# Fitting a minibinder against a strand edge and a helix

A strand edge and a helix ask different things of a binder. The strand offers backbone hydrogen bonds that need precise alignment, while the helix presents a contour of large and small side chains to be matched. Both lay side by side at this site on DNA-directed RNA polymerase subunit delta from Bacillota, and a 65-residue minibinder had to fit them at once.

Target sequence: MVDPGVGSKRKSVVAKTAKNQYIVTPDNGTLSFIKKHVGILAIREISEVANRRQNTEHSYTFHGRDVYAYTGAKLASGHISFEEVGPELSVDQIVELPVVETIIEDHLVKGAIDILDVRFGSLWTSITREEFYKLEPEFGDRFEVTIYHADMLVYQNQVVYGKSFADVRIGQPILYINSLYRLGLAINQGSFAKAYNMGVGSSWTIEIKKIEG

Starting binder: DSFEESVDFDAIIPESPDDTPPVIVSLNVIVIDGKKYREMDVIFLDKKGRVVRVLEFLVRIKEEN

The two are predicted to dock like this:
Amino acid sequence: MVDPGVGSKRKSVVAKTAKNQYIVTPDNGTLSFIKKHVGILAIREISEVANRRQNTEHSYTFHGRDVYAYTGAKLASGHISFEEVGPELSVDQIVELPVVETIIEDHLVKGAIDILDVRFGSLWTSITREEFYKLEPEFGDRFEVTIYHADMLVYQNQVVYGKSFADVRIGQPILYINSLYRLGLAINQGSFAKAYNMGVGSSWTIEIKKIEG
Amino acid sequence: DSFEESVDFDAIIPESPDDTPPVIVSLNVIVIDGKKYREMDVIFLDKKGRVVRVLEFLVRIKEEN
């Protein structure tokens, strides 16, 4: 067995998801959620020789501007195809970290708060779009949102499911589906996390219950 | 093809440490005045995996001739 720490280097990859999106990312566990809950059709290692910005060849570091963003923009614009990114890797080769399991019951979905989006102070949950859709939501529907920290109730309110933050008044909460197909919780023009002193991690659980009516 | 002329990378993507490169997500195609654009999110994570910055762009899609 080769020494796992010698010659091992975090790979820079592009994953093609089952939703036909491309994710350009270091393979450091960022794809674990997507693999489990969305699906990854294919993954390619970025060929830095072929895809690096010209006149930066003396930098061998993974500079976010010159490798990741540049490759992402070339894919987004169609200047390269997915196949031109580099050699294909097996989806089984990606780094996998534990993914919090969602509990789905009649009229209720339970998950965790995984990510704090500091751009808006919003909470991104572990609950996927597909898992949330088992509650058969429609835009404008109201849901009872309950958040616990270490089994202590810290938030409970009725929150509208919406398409965009403009669907609610300033200062009102909203449930929405984010760009990574996770259920998110935000305040229009405010920070949900700051307003309610929220954190993230496995001790932060969230329950979403459709209000029958 | 003048790809670099169509995208201002230095203005769009700030410098970041090599140990925390951004995650780039391509999204839906939209059409504005007959021109096609692809939504692109650039997601910056800290060492604990928290989203600390998101930039949203429209990237002009190369015309097929």

Every structure and binding effect described here was computed, and none was measured. Each variant was built on the best design so far and compared with it.

## 1. Lys62Arg

Lys62, in the binder's final loop, made a backbone hydrogen bond with target Ser77 and rested against Gly78 and His79. The replacement was thought to leave the binder less able to bind, and was dropped. No reliable pose emerged, so the cause was unclear, although arginine's broader tip may have fitted poorly.

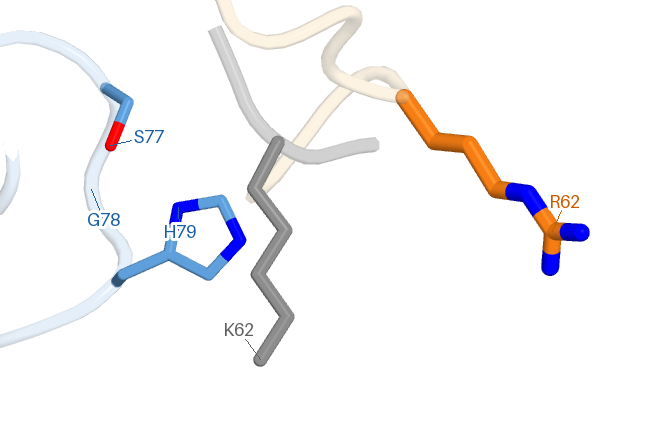
Lys62Arg beside target Ser77, Gly78 and His79, with the old side chain gray, the new one orange and the target's residues blue. Here and below, any dashes link polar atoms that lie close in one sampled model; the text goes by what most predictions agree on, which may be fewer bonds.

## 2. Pro22Val

Pro22, in the binder's first strand, lay against target Gly64. Predicted affinity improved greatly, and this variant became the best design so far.

Val22 met target Thr25 and Thr30 in a shifted pose. The backbone bond to target Val24 passed from binder Ile24 to Val23, so the strand had slipped by one residue. Valine suits extended strands, whereas proline constrains the backbone and lacks an amide hydrogen, so the replacement probably allowed better pairing.

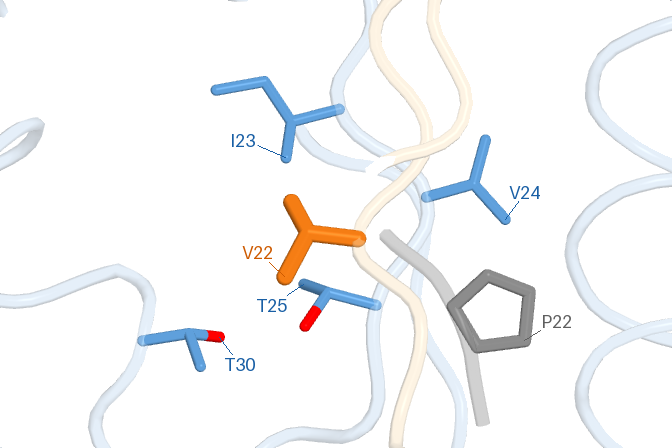
Pro22Val with target Ile23, Val24, Thr25 and Thr30.

## 3. Glu4Lys + Val25Ile + Arg38Glu + Met40Leu

Binder Glu4 hydrogen-bonded to target Tyr70, and Val25 paired with the backbone of target Tyr22 while touching Gly72 and Ala76. Binder Arg38 bonded to the Ala76 backbone, and Met40 covered target Gly72 and Ala73. Carrying these replacements, the binder formed a much weaker modelled interaction, and they were discarded.

It docked differently, with Ile25 moving to target Ile23, Val24 and Thr30 and the other three making little or no contact. All four had left the target helix, but no single replacement could be blamed.

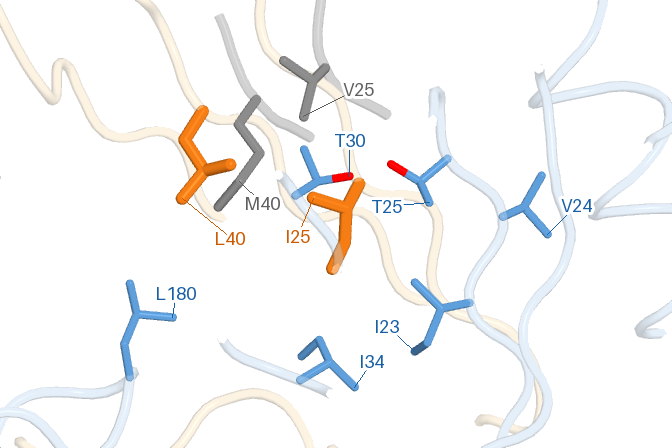
Val25Ile and Met40Leu with target Ile23, Val24, Thr25, Thr30, Ile34 and Leu180.

## 4. Arg53Leu

Arg53, in the binder's fourth strand, only grazed target Arg119. Computed affinity after the replacement was essentially unchanged, and Arg53 stayed. Leucine grazed the same residue, suggesting that this position was too peripheral for its charge to matter much.

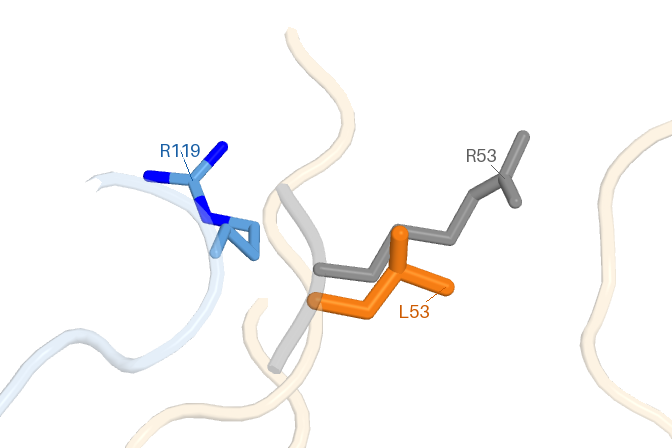
Arg53Leu near target Arg119.

## 5. Val59Thr

Further along that strand, binder Val59 sat against target Ala76 and Ser77. The prediction for Val59Thr was that binding went sharply down, so valine was kept.

The binder adopted another pose, with Thr59 just brushing target Ile115. Threonine has nearly valine's shape but trades a methyl for a hydroxyl, which was probably costly to bury against the helix.

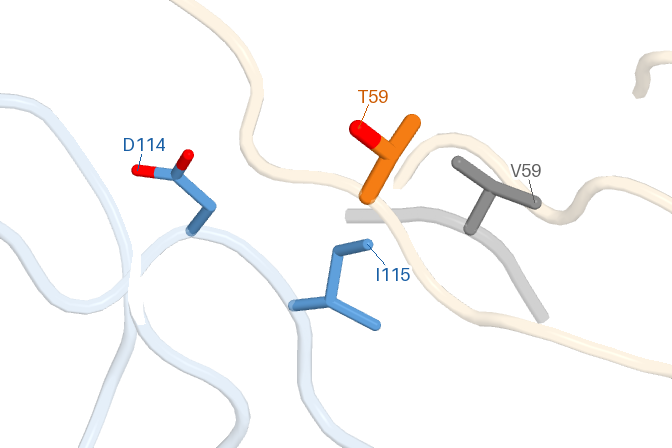
Val59Thr with target Asp114 and Ile115.

## 6. Glu15Asp + Ser16Ile + Leu27Val + Met40Tyr

Binder Glu15 formed a salt bridge with target Arg65 and touched Phe62, while Ser16 had no lasting contact. Binder Leu27 paired with the backbone of target Asn20 and leaned on Tyr22, and Met40 covered target Gly72 and Ala73. Together, the replacements were predicted to strongly disfavor binding and were set aside.

There was no dependable pose to inspect. A shortened acid or a bulky ring against the helix could each have contributed.

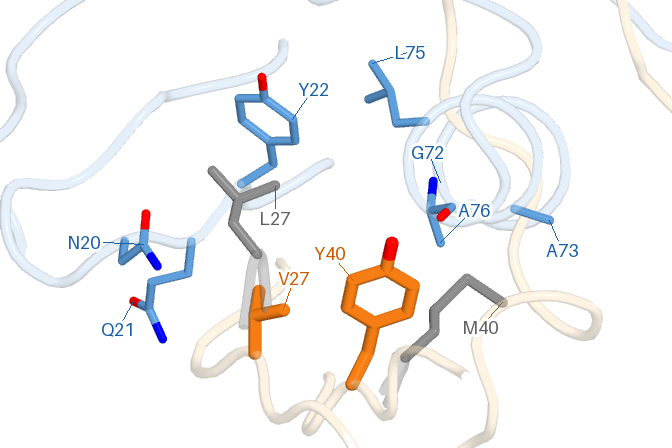
Leu27Val and Met40Tyr with target Asn20, Gln21, Tyr22, Gly72, Ala73, Leu75 and Ala76.

## 7. Val25Lys

Binder Val25 sat where the target's strand met its helix, bonded to the Tyr22 backbone and nestled against Tyr22, Gly72 and Ala76. The lysine variant was expected to be far less able to bind and went no further.

Lys25 only skimmed target Tyr22 and Tyr68, and as the pose shifted, binder Leu27 lost its backbone bond to target Asn20. This small, largely nonpolar space seemed unsuited to a long, charged side chain.

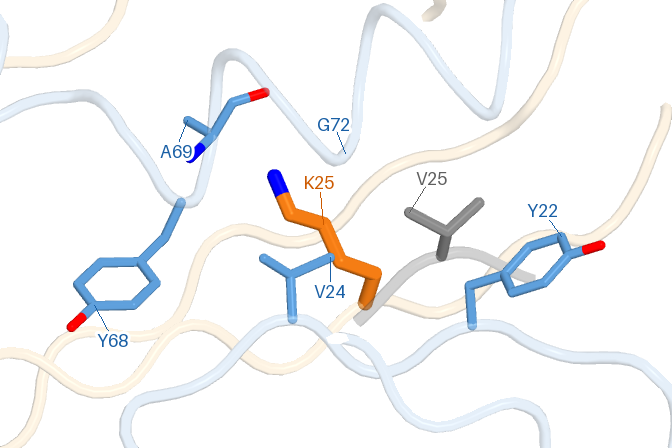
Val25Lys with target Tyr22, Val24, Tyr68, Ala69 and Gly72.

## 8. Pro17Trp + Val25Tyr + Asp41Asn + Arg60Asn

Binder Pro17 had no stable contact, Val25 occupied the strand–helix junction, and Asp41 and Arg60 lightly touched target Ser179 and Ser77, respectively. Predicted affinity diminished greatly, leaving the best design so far in place.

In a different pose, Trp17 reached target Gln21 and Tyr181, while both new asparagines contributed little contact. Tyr25 moved to target Ile23, Val24 and Thr30, as Ile25 had. That repetition hinted that larger residues did not fit the junction, although neither was tested alone.

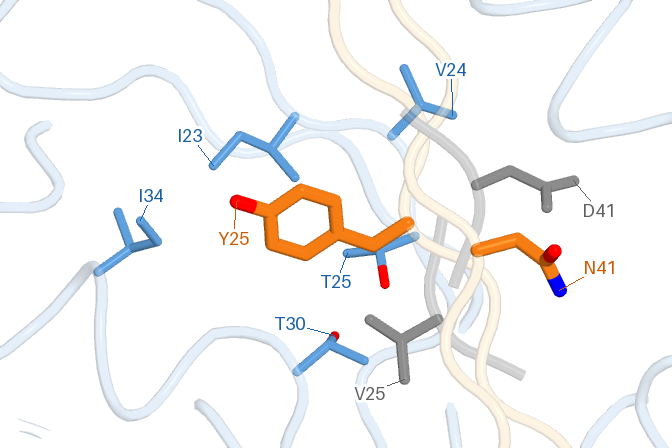
Val25Tyr and Asp41Asn with target Ile23, Val24, Thr25, Thr30 and Ile34.

## 9. Val23Ile

Binder Val23 paired with the backbone of target Val24 and contacted Val24, Tyr68 and Ala69. With isoleucine, the modelled interaction roughly matched that of the best design so far, which was retained. Ile23 kept the same contacts, so the extra carbon apparently found room but added little.

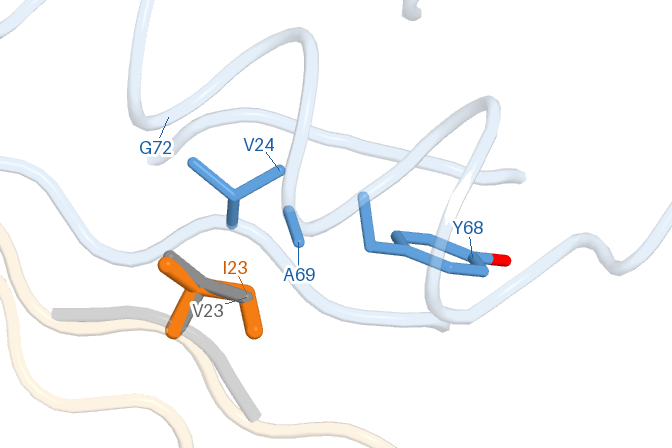
Val23Ile with target Val24, Tyr68, Ala69 and Gly72.

## 10. Phe3Tyr + Ser16Glu + Val22Pro + Leu27Glu

Phe3, on the binder's helix, lay among target Tyr70, Ala73, Lys74 and His79, while binder Ser16 had no regular partner. Binder Val22 touched target Thr25 and Thr30, and Leu27 met target Asn20 and Tyr22. Computed affinity was heavily reduced, and the set was rejected.

No pose could be assigned with confidence. Restoring Pro22 was a plausible cause given variant 2, but the other replacements may have mattered too.

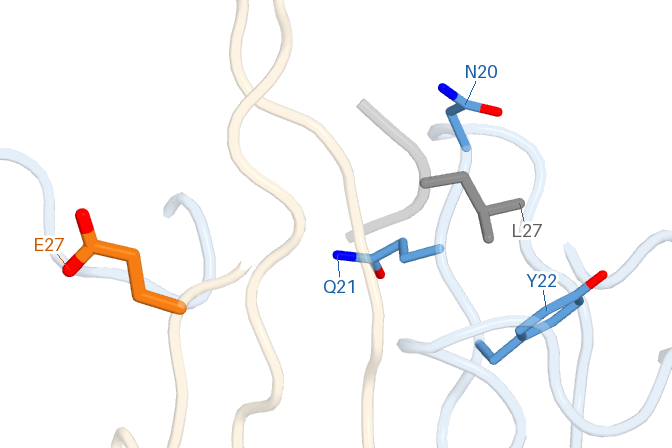
Leu27Glu with target Asn20, Gln21 and Tyr22.

## 11. Phe3Tyr + Pro21Ile + Leu27Lys + Asp41Asn

Binder Phe3 lay against the target helix and His79, and Pro21 touched target Gly64 and Tyr68. Binder Leu27 met target Asn20 and Tyr22, while Asp41 grazed target Ser179. Here, predicted binding was far up, giving a new best design so far.

Tyr3 added a hydrogen bond to target Tyr70 and a contact with Ser77. The backbone of Ile21 bonded to target Thr25, plausibly helped by losing proline's ring, and Asn41 bonded to the target Ser179 backbone. Lys27 preserved leucine's contacts despite the like charge of nearby target Lys16. Elsewhere, binder Asp1 and Thr20 gained hydrogen bonds to target His79 and Asn28, respectively. The gain belonged to the set, since no replacement was isolated.

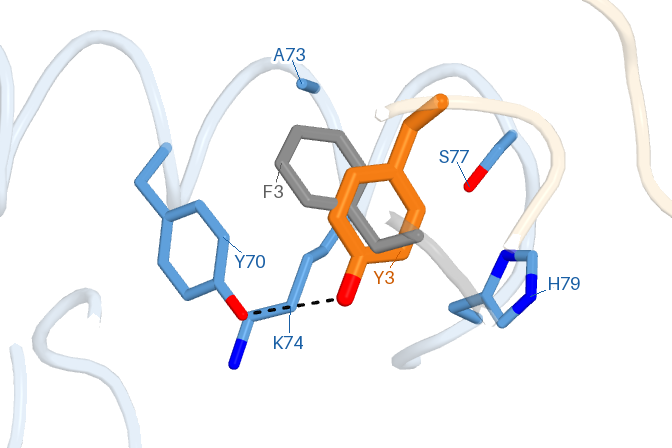
Phe3Tyr with target Tyr70, Ala73, Lys74, Ser77 and His79.

## 12. Asn28Ser

Asn28, in the loop after the binder's first strand, hydrogen-bonded to target Asn20. Serine was predicted to disfavor binding strongly, so asparagine remained.

Ser28 found no steady partner, probably because it was too short. The pose shifted, and binder Ile24 and Glu39 both lost hold of target Tyr181.

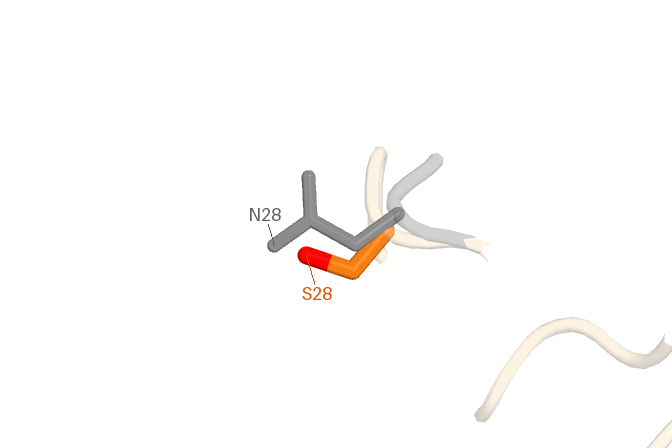
Close-up of Asn28Ser in the binder.

## 13. Tyr3Phe + Lys27Leu + Lys36Glu + Asn41Asp

Binder Tyr3, Lys27 and Asn41 bonded to target Tyr70, Asn20 and Ser179, respectively, while Lys36 had no consistent contact. This variant was thought to be much less able to bind and was not carried forward.

Leu27 held its contacts in a shifted pose, but Phe3, Glu36 and Asp41 had no steady ones. Ile21 was still present, suggesting that it could not sustain the earlier gain alone, although Lys36Glu clouded the comparison.

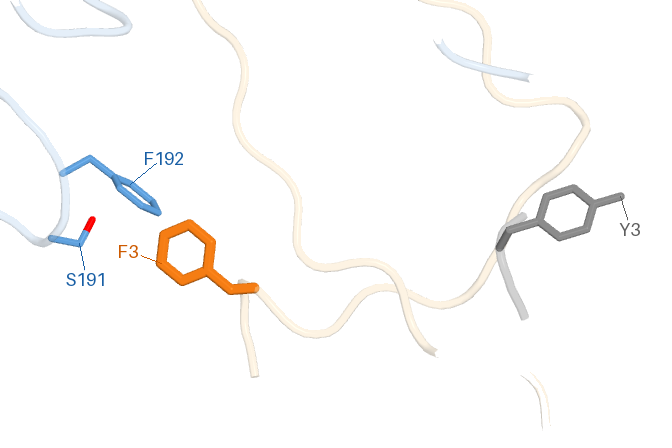
Tyr3Phe with target Ser191 and Phe192.

## 14. Tyr3Phe + Val22Pro + Lys27Leu + Asn41Gln

Binder Tyr3, Lys27 and Asn41 started from those same bonds, and Val22 touched target Thr30. Modelled affinity fell far below that of the best design so far, which stood.

Phe3 stayed on the target helix without its hydrogen bond, while Leu27 and Gln41 made only glancing contacts. Pro22 returned to target Gly64 and also met Tyr68, and binder Ile24 paired with target Val24 again. The original strand alignment had reappeared, implicating proline without isolating it.

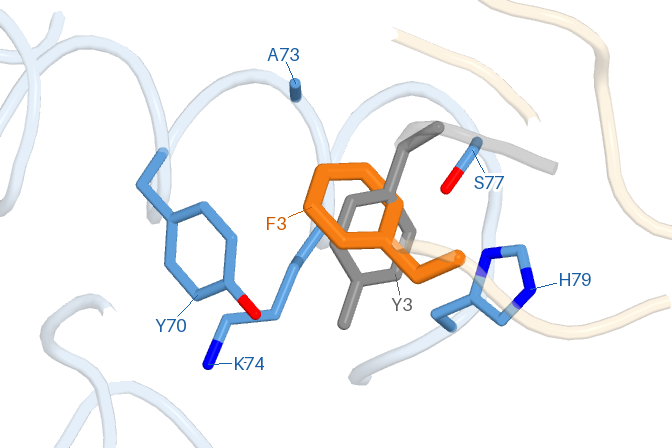
Tyr3Phe with target Tyr70, Ala73, Lys74, Ser77 and His79.

## 15. Lys62Arg

Binder Lys62 still bonded to the target Ser77 backbone and touched Gly78 and His79. Carrying arginine, the binder formed a far weaker predicted interaction, so lysine was kept.

Arg62 retained target Ser77 and His79 but lost Gly78. The pose shifted, breaking the hydrogen bonds from binder Asp1 to target His79 and from binder Tyr3 to target Tyr70. Together with variant 1, this suggested that arginine's bulk unsettled the end of the target helix.

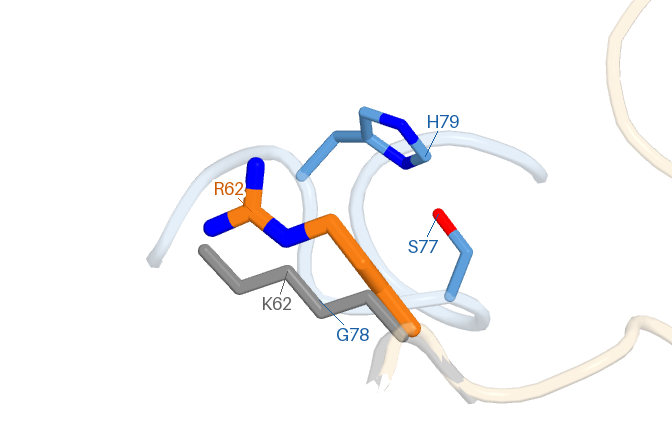
Lys62Arg with target Ser77, Gly78 and His79.

## What this target wants from a binder

Variant 11 was the best overall, with a confidently modelled interface and far stronger predicted binding than the starting binder. It carried Phe3Tyr + Pro21Ile + Pro22Val + Leu27Lys + Asp41Asn.

Final binder: DSYEESVDFDAIIPESPDDTIVVIVSKNVIVIDGKKYREMNVIFLDKKGRVVRVLEFLVRIKEEN

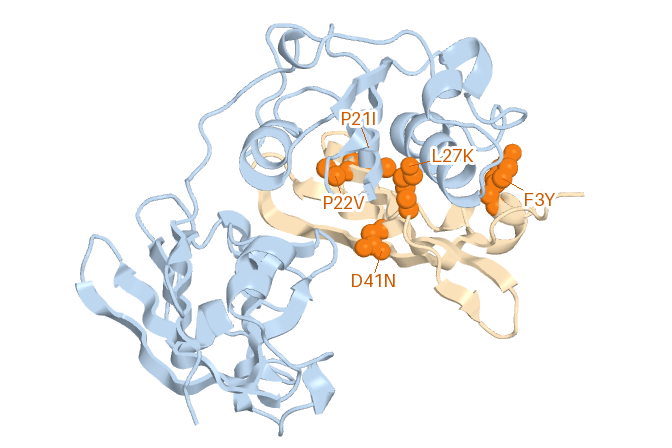
The final complex, with the target pale blue, the binder pale orange and the side chains that differ from the start as orange spheres.

The predictions favored a proline-free binder strand, with Val22 beside target Thr30 and positions 23, 25 and 27 pairing with target Val24, Tyr22 and Asn20. Binder position 23 accepted valine or isoleucine, position 25 did best with compact valine, and position 28 favored asparagine's reach to target Asn20.

Along the target helix, they favored nonpolar Val59 and Lys62 over arginine. Binder Phe9, Arg38 and Met40 also covered that helix, and Val51 paired with target Leu116 and Val118, but none was tested alone. Tyr3, Ile21, Lys27 and Asn41 were supported only as a group, combining added hydrogen bonds with preserved packing.

The predictions argued against proline at binder position 22, charge and probably extra bulk at 25, serine at 28, threonine at 59 and arginine at 62.